Interviewer: The target is the bacterial sulfur carrier protein ThiS: MPAILLNGEPHELAPDAAERTITRLLDTLGLKPQQVAVERNREIVPRASYPETTLEDGDQLEIVTFVGGG

The starting nanobody, numbered sequentially, is: QVQLVESGGGVVQPGRSLRLSCAASGSSFIIIIMGWYRQAPGKQRELVASIRDTNGRINYADSVKGRFTISRDNSKNTMYLQMNSLKPEDTAVYYCYARAIIIISDDEFKASDYWGQGTQVTVSS

Folding the sequences together gives this model.
């Protein structure tokens, strides 16, 4: 099982690449794209890229939730 | 942009305590991590303590565990370092560090590292 660091904590991902996108991760966490900013490996991921960004074993991901996001 | 301003440094005798503060200010930013680093003369800057704002996780260098305590006051965007049982080996310039997301627009963000100017802590008899 691939695993990432999510906000500093280990997080297991599905083995199927289609299920490892940032969009899918946000869905499993109950978060909406407009409510967050995502940093992957110390780089901001543009919101438009979430559906096509596949997370890999060893990625470091920070998800930050906005106050008042739509 | 984010500005970090440290305070609380000074000269103290071994065994005494000091409390450092770091205030973060600016517009349209969200903190990911804040921390304290220190640099003694002739040495590389080293992590002392950090606190991850996204989940509250705290890490300490082994050399300070049990003596130093990091904390946050979320209402003031301020971080503190309580330094108890100070030793001569703790003598260094202490730097506030933050990694923050800058909100440029609704869909545009930038993540950057920020450093304070440093505050001197000197522990000597």
């Amino acid at each position: 099982m691939p695993a990432i660091l999510l906000n500093g904590e280990p997080h297991e991902l599905a083995p199927d690449a289609a299920e490892r996108t940032i969009t899918r991760l946000l869905d499993t966490l109950g978060l909406k794209p407009q409510q967050v900013a995502v940093e992957r490996n110390r780089e901001i991921v543009p919101r438009a890229s979430y559906p096509e960004t596949t997370l890999e074993d060893g990625d470091q991901l920070e998800i930050v939730t906005f106050v008042g996001g739509g | 942009q984010v500005q970090l301003v440290e305070s609380g440094g000074g000269v103290v005798q071994p065994g005494r305590s000091l409390r450092l503060s770091c205030a973060a200010s600016g517009s349209s930013f969200i903190i990911i991590i804040m921390g304290w680093y220190r640099q003694a003369p002739g040495k590389q800057r080293e992590l002392v303590a950090s606190i991850r704002d996204t989940n509250g996780r705290i890490n300490y260098a082994d050399s300070v565990k049990g003596r130093f305590t990091i904390s946050r006051d979320n209402s003031k965007n301020t971080m503190y370092l309580q330094m108890n049982s100070l030793k001569p080996e703790d003598t260094a310039v202490y730097y506030c560090y933050a990694r923050a997301i800058i909100i440029i627009s609704d869909d545009e963000f930038k993540a950057s590292d920020y450093w304070g100017q440093g505050t001197q802590v000197t522990v000597s008899s």

Designer: Every structure and effect on binding here is a computed judgment of the interface, not a measurement.

Interviewer: What does A to T at position 111, in the binder's CDR3, do?

Designer: The variant is predicted to bind about as tightly, so the parent sequence stays. A111 rests against target I44. Threonine keeps that contact and adds a hydrogen bond to target E39, but binder R99 loses its bond to the backbone of target R42, which may offset the gain.

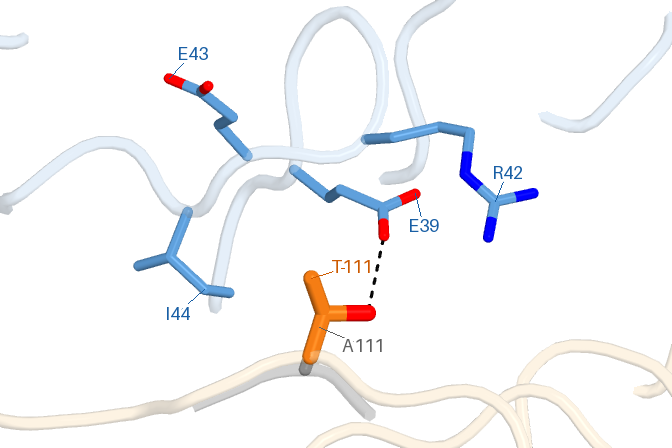
A to T at position 111, with the old side chain gray, the new one orange, and target E39, R42, E43 and I44 blue. Here and below, any dashes link polar atoms that lie close in one sampled model; some don't hold up in repeat predictions, and the text doesn't count them.

Interviewer: And I to V at position 101, in the same loop?

Designer: Predicted binding is essentially unchanged, and the mutation is not kept. Isoleucine touches target A37, I44 and V64, whereas the shorter valine reaches only V64. Binder I32 also picks up V64, perhaps compensating.

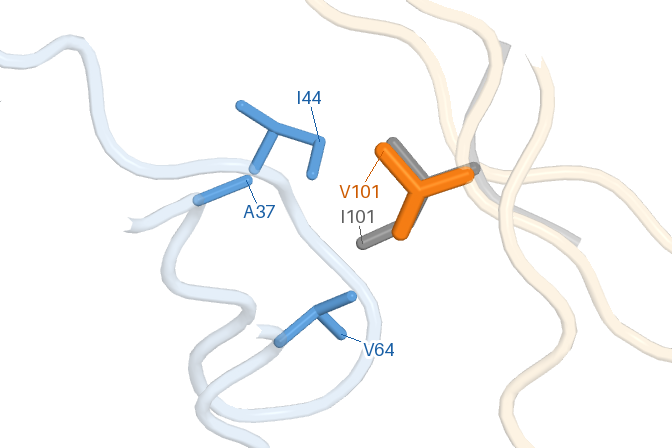
I to V at position 101, with target A37, I44 and V64.

Interviewer: What about I to T at position 101 with A to L at position 111?

Designer: That pair is predicted to bind much more weakly, with no reliable placement on the target. Threonine brings a hydroxyl to a hydrophobic patch, and leucine may crowd target I44, but either could be responsible.

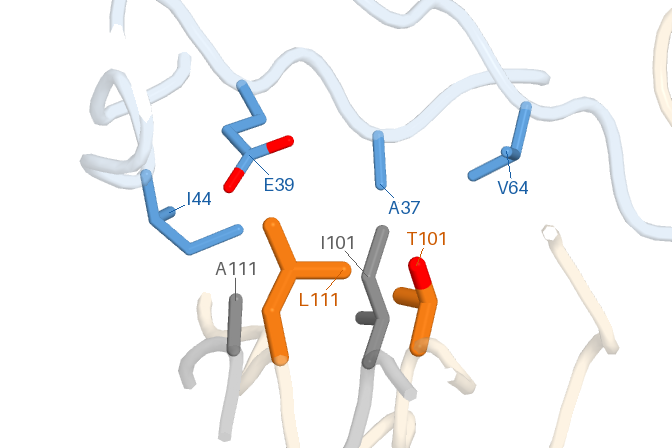
I to T at position 101 and A to L at position 111, with target A37, E39, I44 and V64.

Interviewer: How about R to Q at position 57, in CDR2, with R to N at position 99, in CDR3?

Designer: The variant is expected to bind far more weakly, and its pose is uncertain. In the parent sequence, R57 forms a salt bridge with target E9, and R99 with target E39. Shorter, neutral amides cannot pair charges, a plausible cost that cannot be assigned to either mutation alone.

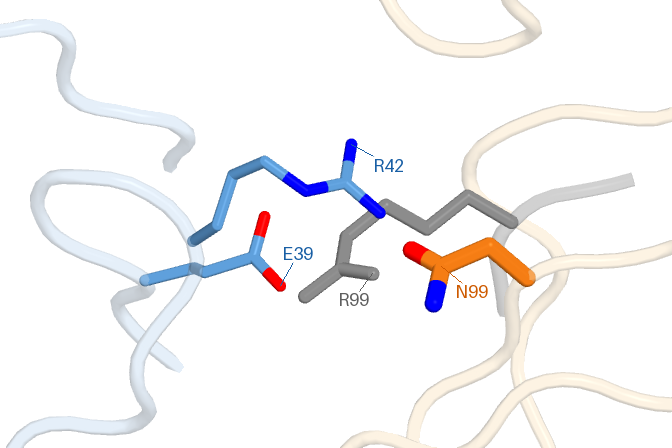
R to N at position 99, with target E39 and R42.

Interviewer: What happens with I to A at position 103, in CDR3?

Designer: It is predicted to bind more tightly and becomes the parent sequence. I103 has no consistent target contact, while alanine sits against target F66, which binder I101 now reaches too. The smaller residue may let the loop settle against that ring. Meanwhile I101 leaves target A37, and binder D107 trades its salt bridge with target R47 for packing.

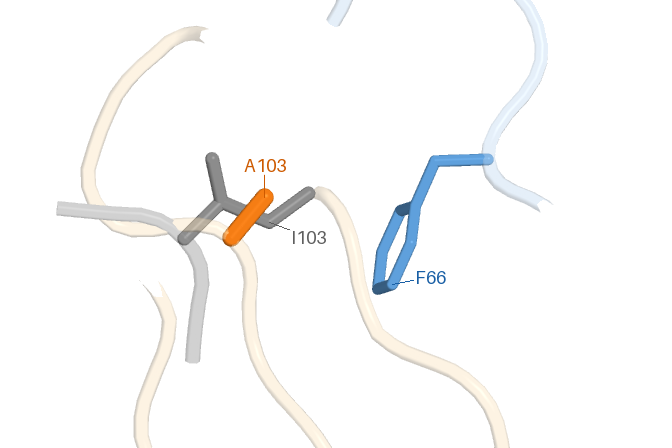
I to A at position 103, with target F66.

Interviewer: What about S to N at position 28, A to L at position 103 and D to N at position 106?

Designer: Together they are predicted to bind much more weakly. S28, in CDR1, only grazes the target, and none of the new residues holds a stable contact. Binder positions 101 and 103 lose target F66, and 106 loses its backbone hydrogen bond to target R47. Renewed bulk at 103 may matter, but it is not isolated.

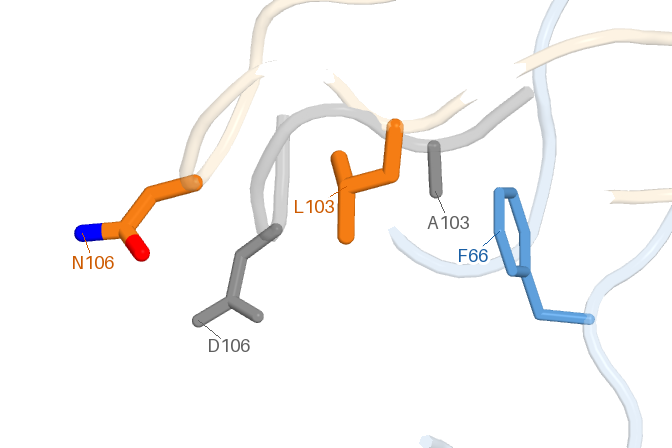
D to N at position 106 and A to L at position 103, with target F66.

Interviewer: And D to S at position 106 alone?

Designer: Predicted binding stays level, so the parent sequence stands. The hydrogen bond to target R47 survives, as one might expect of a bond made by the binder's backbone.

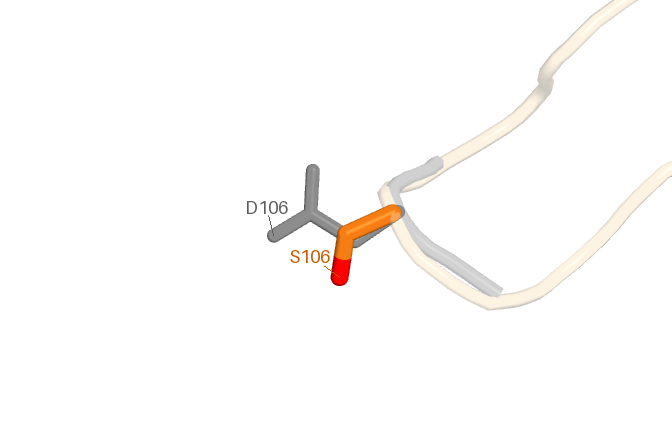
D to S at binder position 106.

Interviewer: What does T to S at position 54, in CDR2, do?

Designer: This variant is predicted to bind far more weakly. Both residues touch target N7, so that contact does not explain the drop. Farther away, binder I101 and A103 lose target F66, and binder D107 loses target R47. Threonine's methyl group may help set how the whole binder sits.

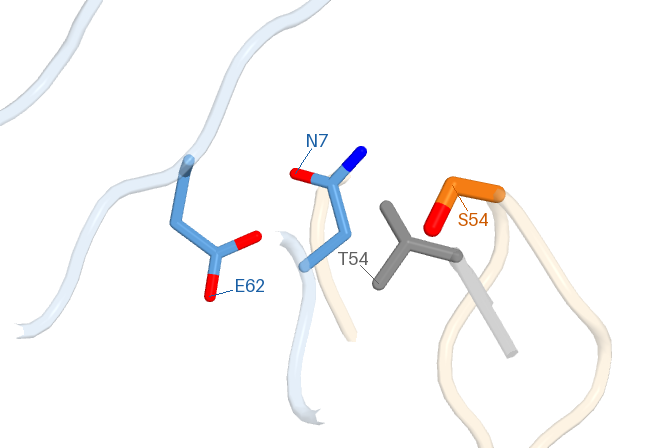
T to S at position 54, with target N7 and E62.

Interviewer: How does D to Q at position 106 fare?

Designer: It is expected to bind about as tightly and is not carried forward. Glutamine is longer and uncharged, yet the backbone bond to target R47 remains, suggesting that the negative charge is dispensable.

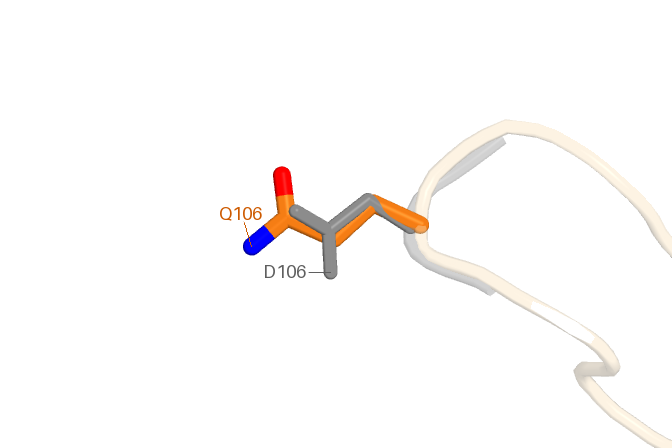
D to Q at binder position 106.

Interviewer: What of D to L at position 53, A to I at position 103 and A to P at position 111?

Designer: The combination is predicted to bind much more weakly and yields no trustworthy pose. Binder D53 has no lasting target contact but could support the shape of CDR2. Isoleucine restores bulk near target F66, and proline constrains the backbone beside target E39 and I44. Their effects cannot be separated.

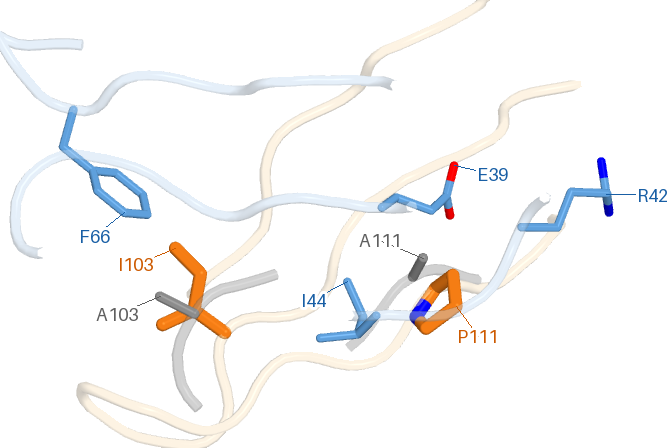
A to P at position 111 and A to I at position 103, with target E39, R42, I44 and F66.

Interviewer: And F to V at position 29, in CDR1, with D to S at position 106?

Designer: It is predicted to bind far more weakly, without a dependable pose. The serine is tolerated alone in this parent sequence, which points toward position 29. Binder F29 only brushes target F66, so its ring may instead help organize CDR1.

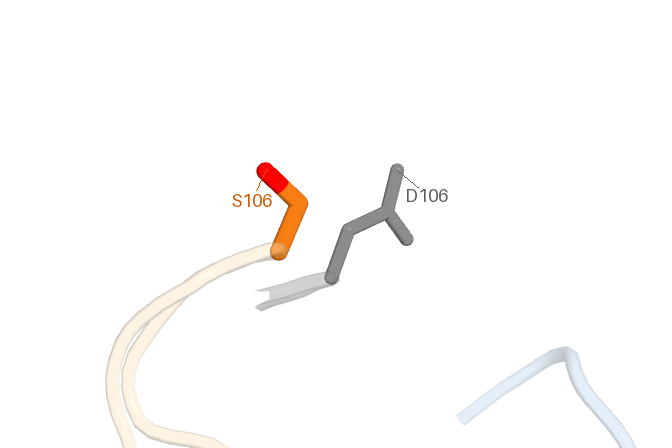
D to S at binder position 106.

Interviewer: What about F to L at position 109, in CDR3?

Designer: The leucine variant is predicted to bind much more weakly. Phenylalanine spans target A37, I44, R47 and F66, while leucine retains only I44 and F66. Binder I101 and A103 also lose F66, and binder D106 loses its bond to R47. The broad, flat ring seems to seat the surrounding loop.

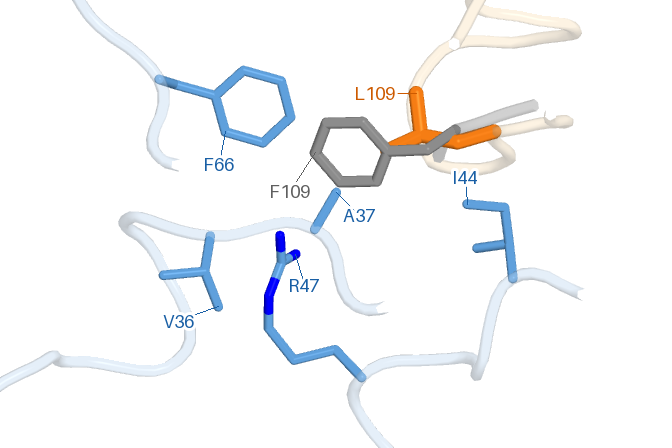
F to L at position 109, with target V36, A37, I44, R47 and F66.

Interviewer: What comes of I to V at position 30, R to H at position 99 and A to T at position 111?

Designer: The variant is predicted to bind more tightly, and all three enter the parent sequence. V30, in CDR1, keeps isoleucine's contacts with target V64 and F66. H99 replaces the salt bridge to target E39 with a hydrogen bond, and T111 bonds to E39 too, though binder I101 loses target V64. Histidine, being mostly neutral, may ease the repulsion arginine faces beside target R42. Threonine alone made little difference earlier, and no single mutation can take the credit.

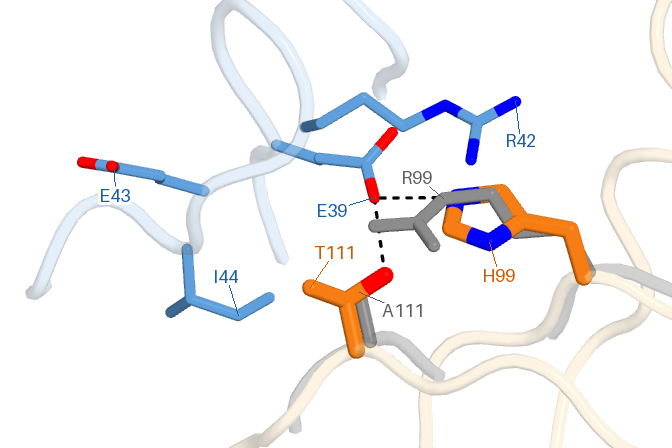
A to T at position 111 and R to H at position 99, with target E39, R42, E43 and I44.

Interviewer: And I to R at position 101?

Designer: That is expected to bind far more weakly, and no convincing pose emerges. I101 lies against target I44 and F66. A long, charged side chain probably pays heavily for shedding water on that nonpolar surface.

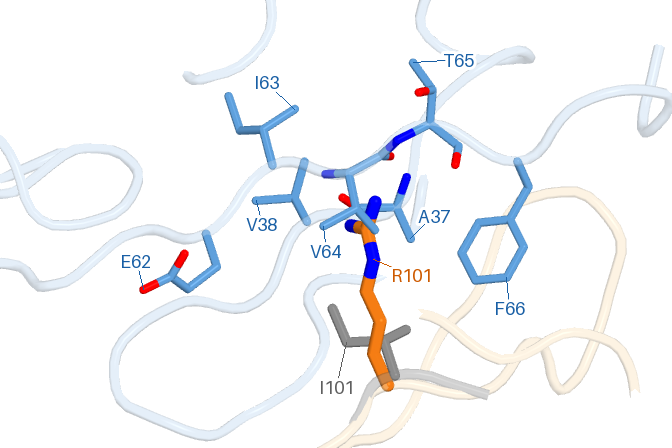
I to R at position 101, laid onto the parent sequence's pose, with target A37, E62, V64 and F66 among the residues drawn.

Interviewer: How about T to N at position 54 with F to V at position 109?

Designer: The pair is predicted to bind more weakly. T54 touches target N7 and hydrogen bonds to target E62 in this parent sequence, whereas asparagine bonds to the backbone of N7. V109 keeps target A37, I44 and F66 but misses R47, and binder D106 loses its bond there. That echoes leucine at 109, although either mutation could contribute.

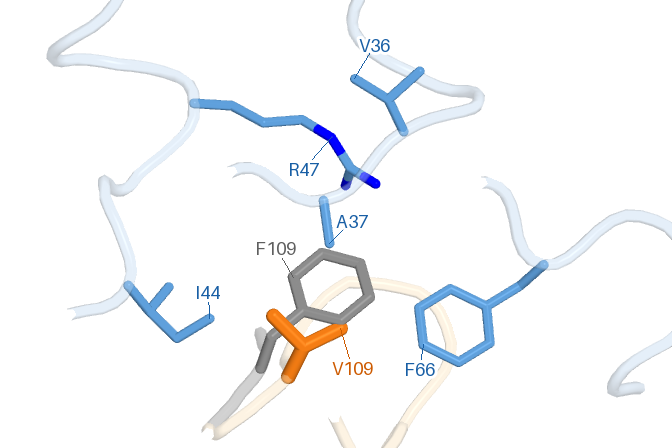
F to V at position 109, with target V36, A37, I44, R47 and F66.

Interviewer: What does H to Y at position 99 do?

Designer: With tyrosine, the nanobody is predicted to bind much more weakly. It still hydrogen bonds to target E39 and touches target R42, but it now also presses against E39, and binder T111 loses its bond to that residue. The larger ring may disturb this shared polar site.

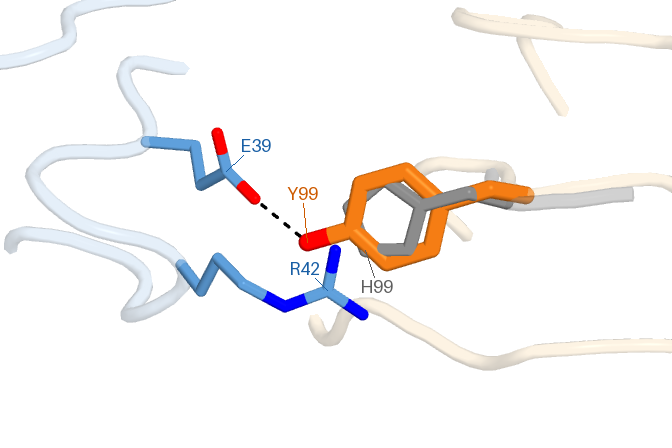
H to Y at position 99, with target E39 and R42.

Interviewer: And D to S at position 106 with T to P at position 111?

Designer: This variant is predicted to bind more weakly. S106 preserves the backbone bond to target R47. Proline stays against target I44 but loses target E43 and has no hydroxyl for target E39. Binder T54 also loses its bond to target E62. Proline is the likelier cause, since serine was tolerated earlier.

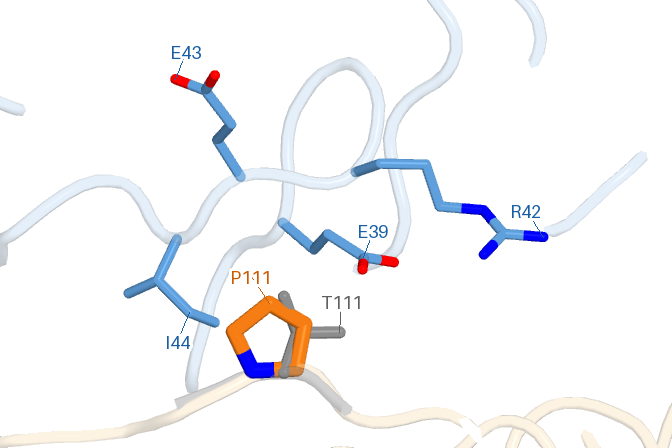
T to P at position 111, with target E39, R42, E43 and I44.

Interviewer: What about I to K at position 32, A to M at position 103 and T to H at position 111?

Designer: It is expected to bind far more weakly, with no reliable pose. Lysine could in principle pair with target E62, which I32 touches from CDR1, but nothing here shows that. Methionine and histidine add bulk near target F66 and E39 respectively, and any of the three could be responsible.

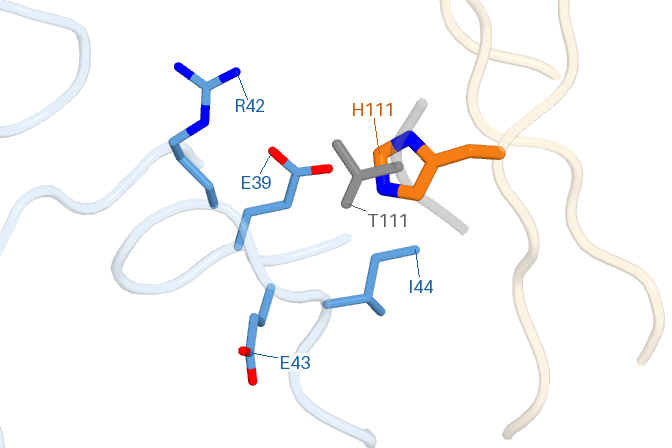
T to H at position 111, with target E39, R42, E43 and I44.

Interviewer: How does I to V at position 33, in CDR1, fare with D to S at position 106?

Designer: It is predicted to bind more tightly, and both mutations are kept. I33 only skims target R42, valine makes no persistent contact, and S106 retains the backbone bond to target R47. Elsewhere, binder R52 gains target N7 and binder I101 regains target V64, while binder T54 loses its bond to target E62. The mutated residues' contacts do not explain the gain, which may reflect a subtle repositioning.

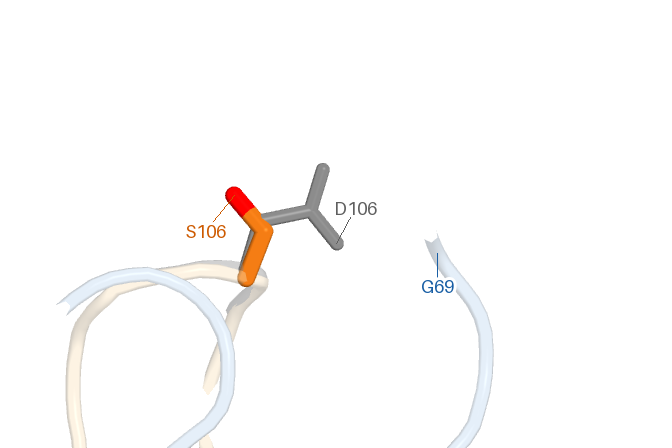
D to S at position 106, with target G69.

Interviewer: Which design comes out best overall?

Designer: That variant, which is predicted to bind far more tightly than the start, with moderate confidence in its modelled interface: QVQLVESGGGVVQPGRSLRLSCAASGSSFVIIVMGWYRQAPGKQRELVASIRDTNGRINYADSVKGRFTISRDNSKNTMYLQMNSLKPEDTAVYYCYAHAIIAISSDEFKTSDYWGQGTQVTVSS

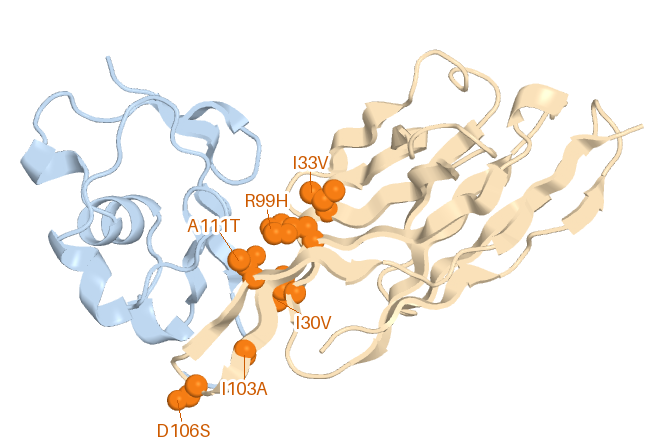
The final complex, with the target pale blue, the binder pale orange and side chains that differ from the start as orange spheres.

Interviewer: What does this target want from a binder?

Designer: The predictions favor nonpolar cover for target A37, I44, V64 and F66. On the binder, that means phenylalanine at 109, isoleucine or valine at 30 and 101, and a small alanine at 103.

Around target E39, they favor modestly sized hydrogen bonding partners, binder H99 and T111, with binder D113 pairing with target R42. Binder position 106 holds target R47 through its backbone and accepts aspartate, serine or glutamine. In CDR2, R52 and R57 form salt bridges with target E62 and E9 respectively, while binder T54 and N55 engage target N7.

They disfavor arginine at binder position 101, tyrosine at 99, leucine at 109 and serine at 54. Bulk at 103, proline or large residues at 111, and loss of binder F29 also look risky, though that evidence comes mostly from combined mutations.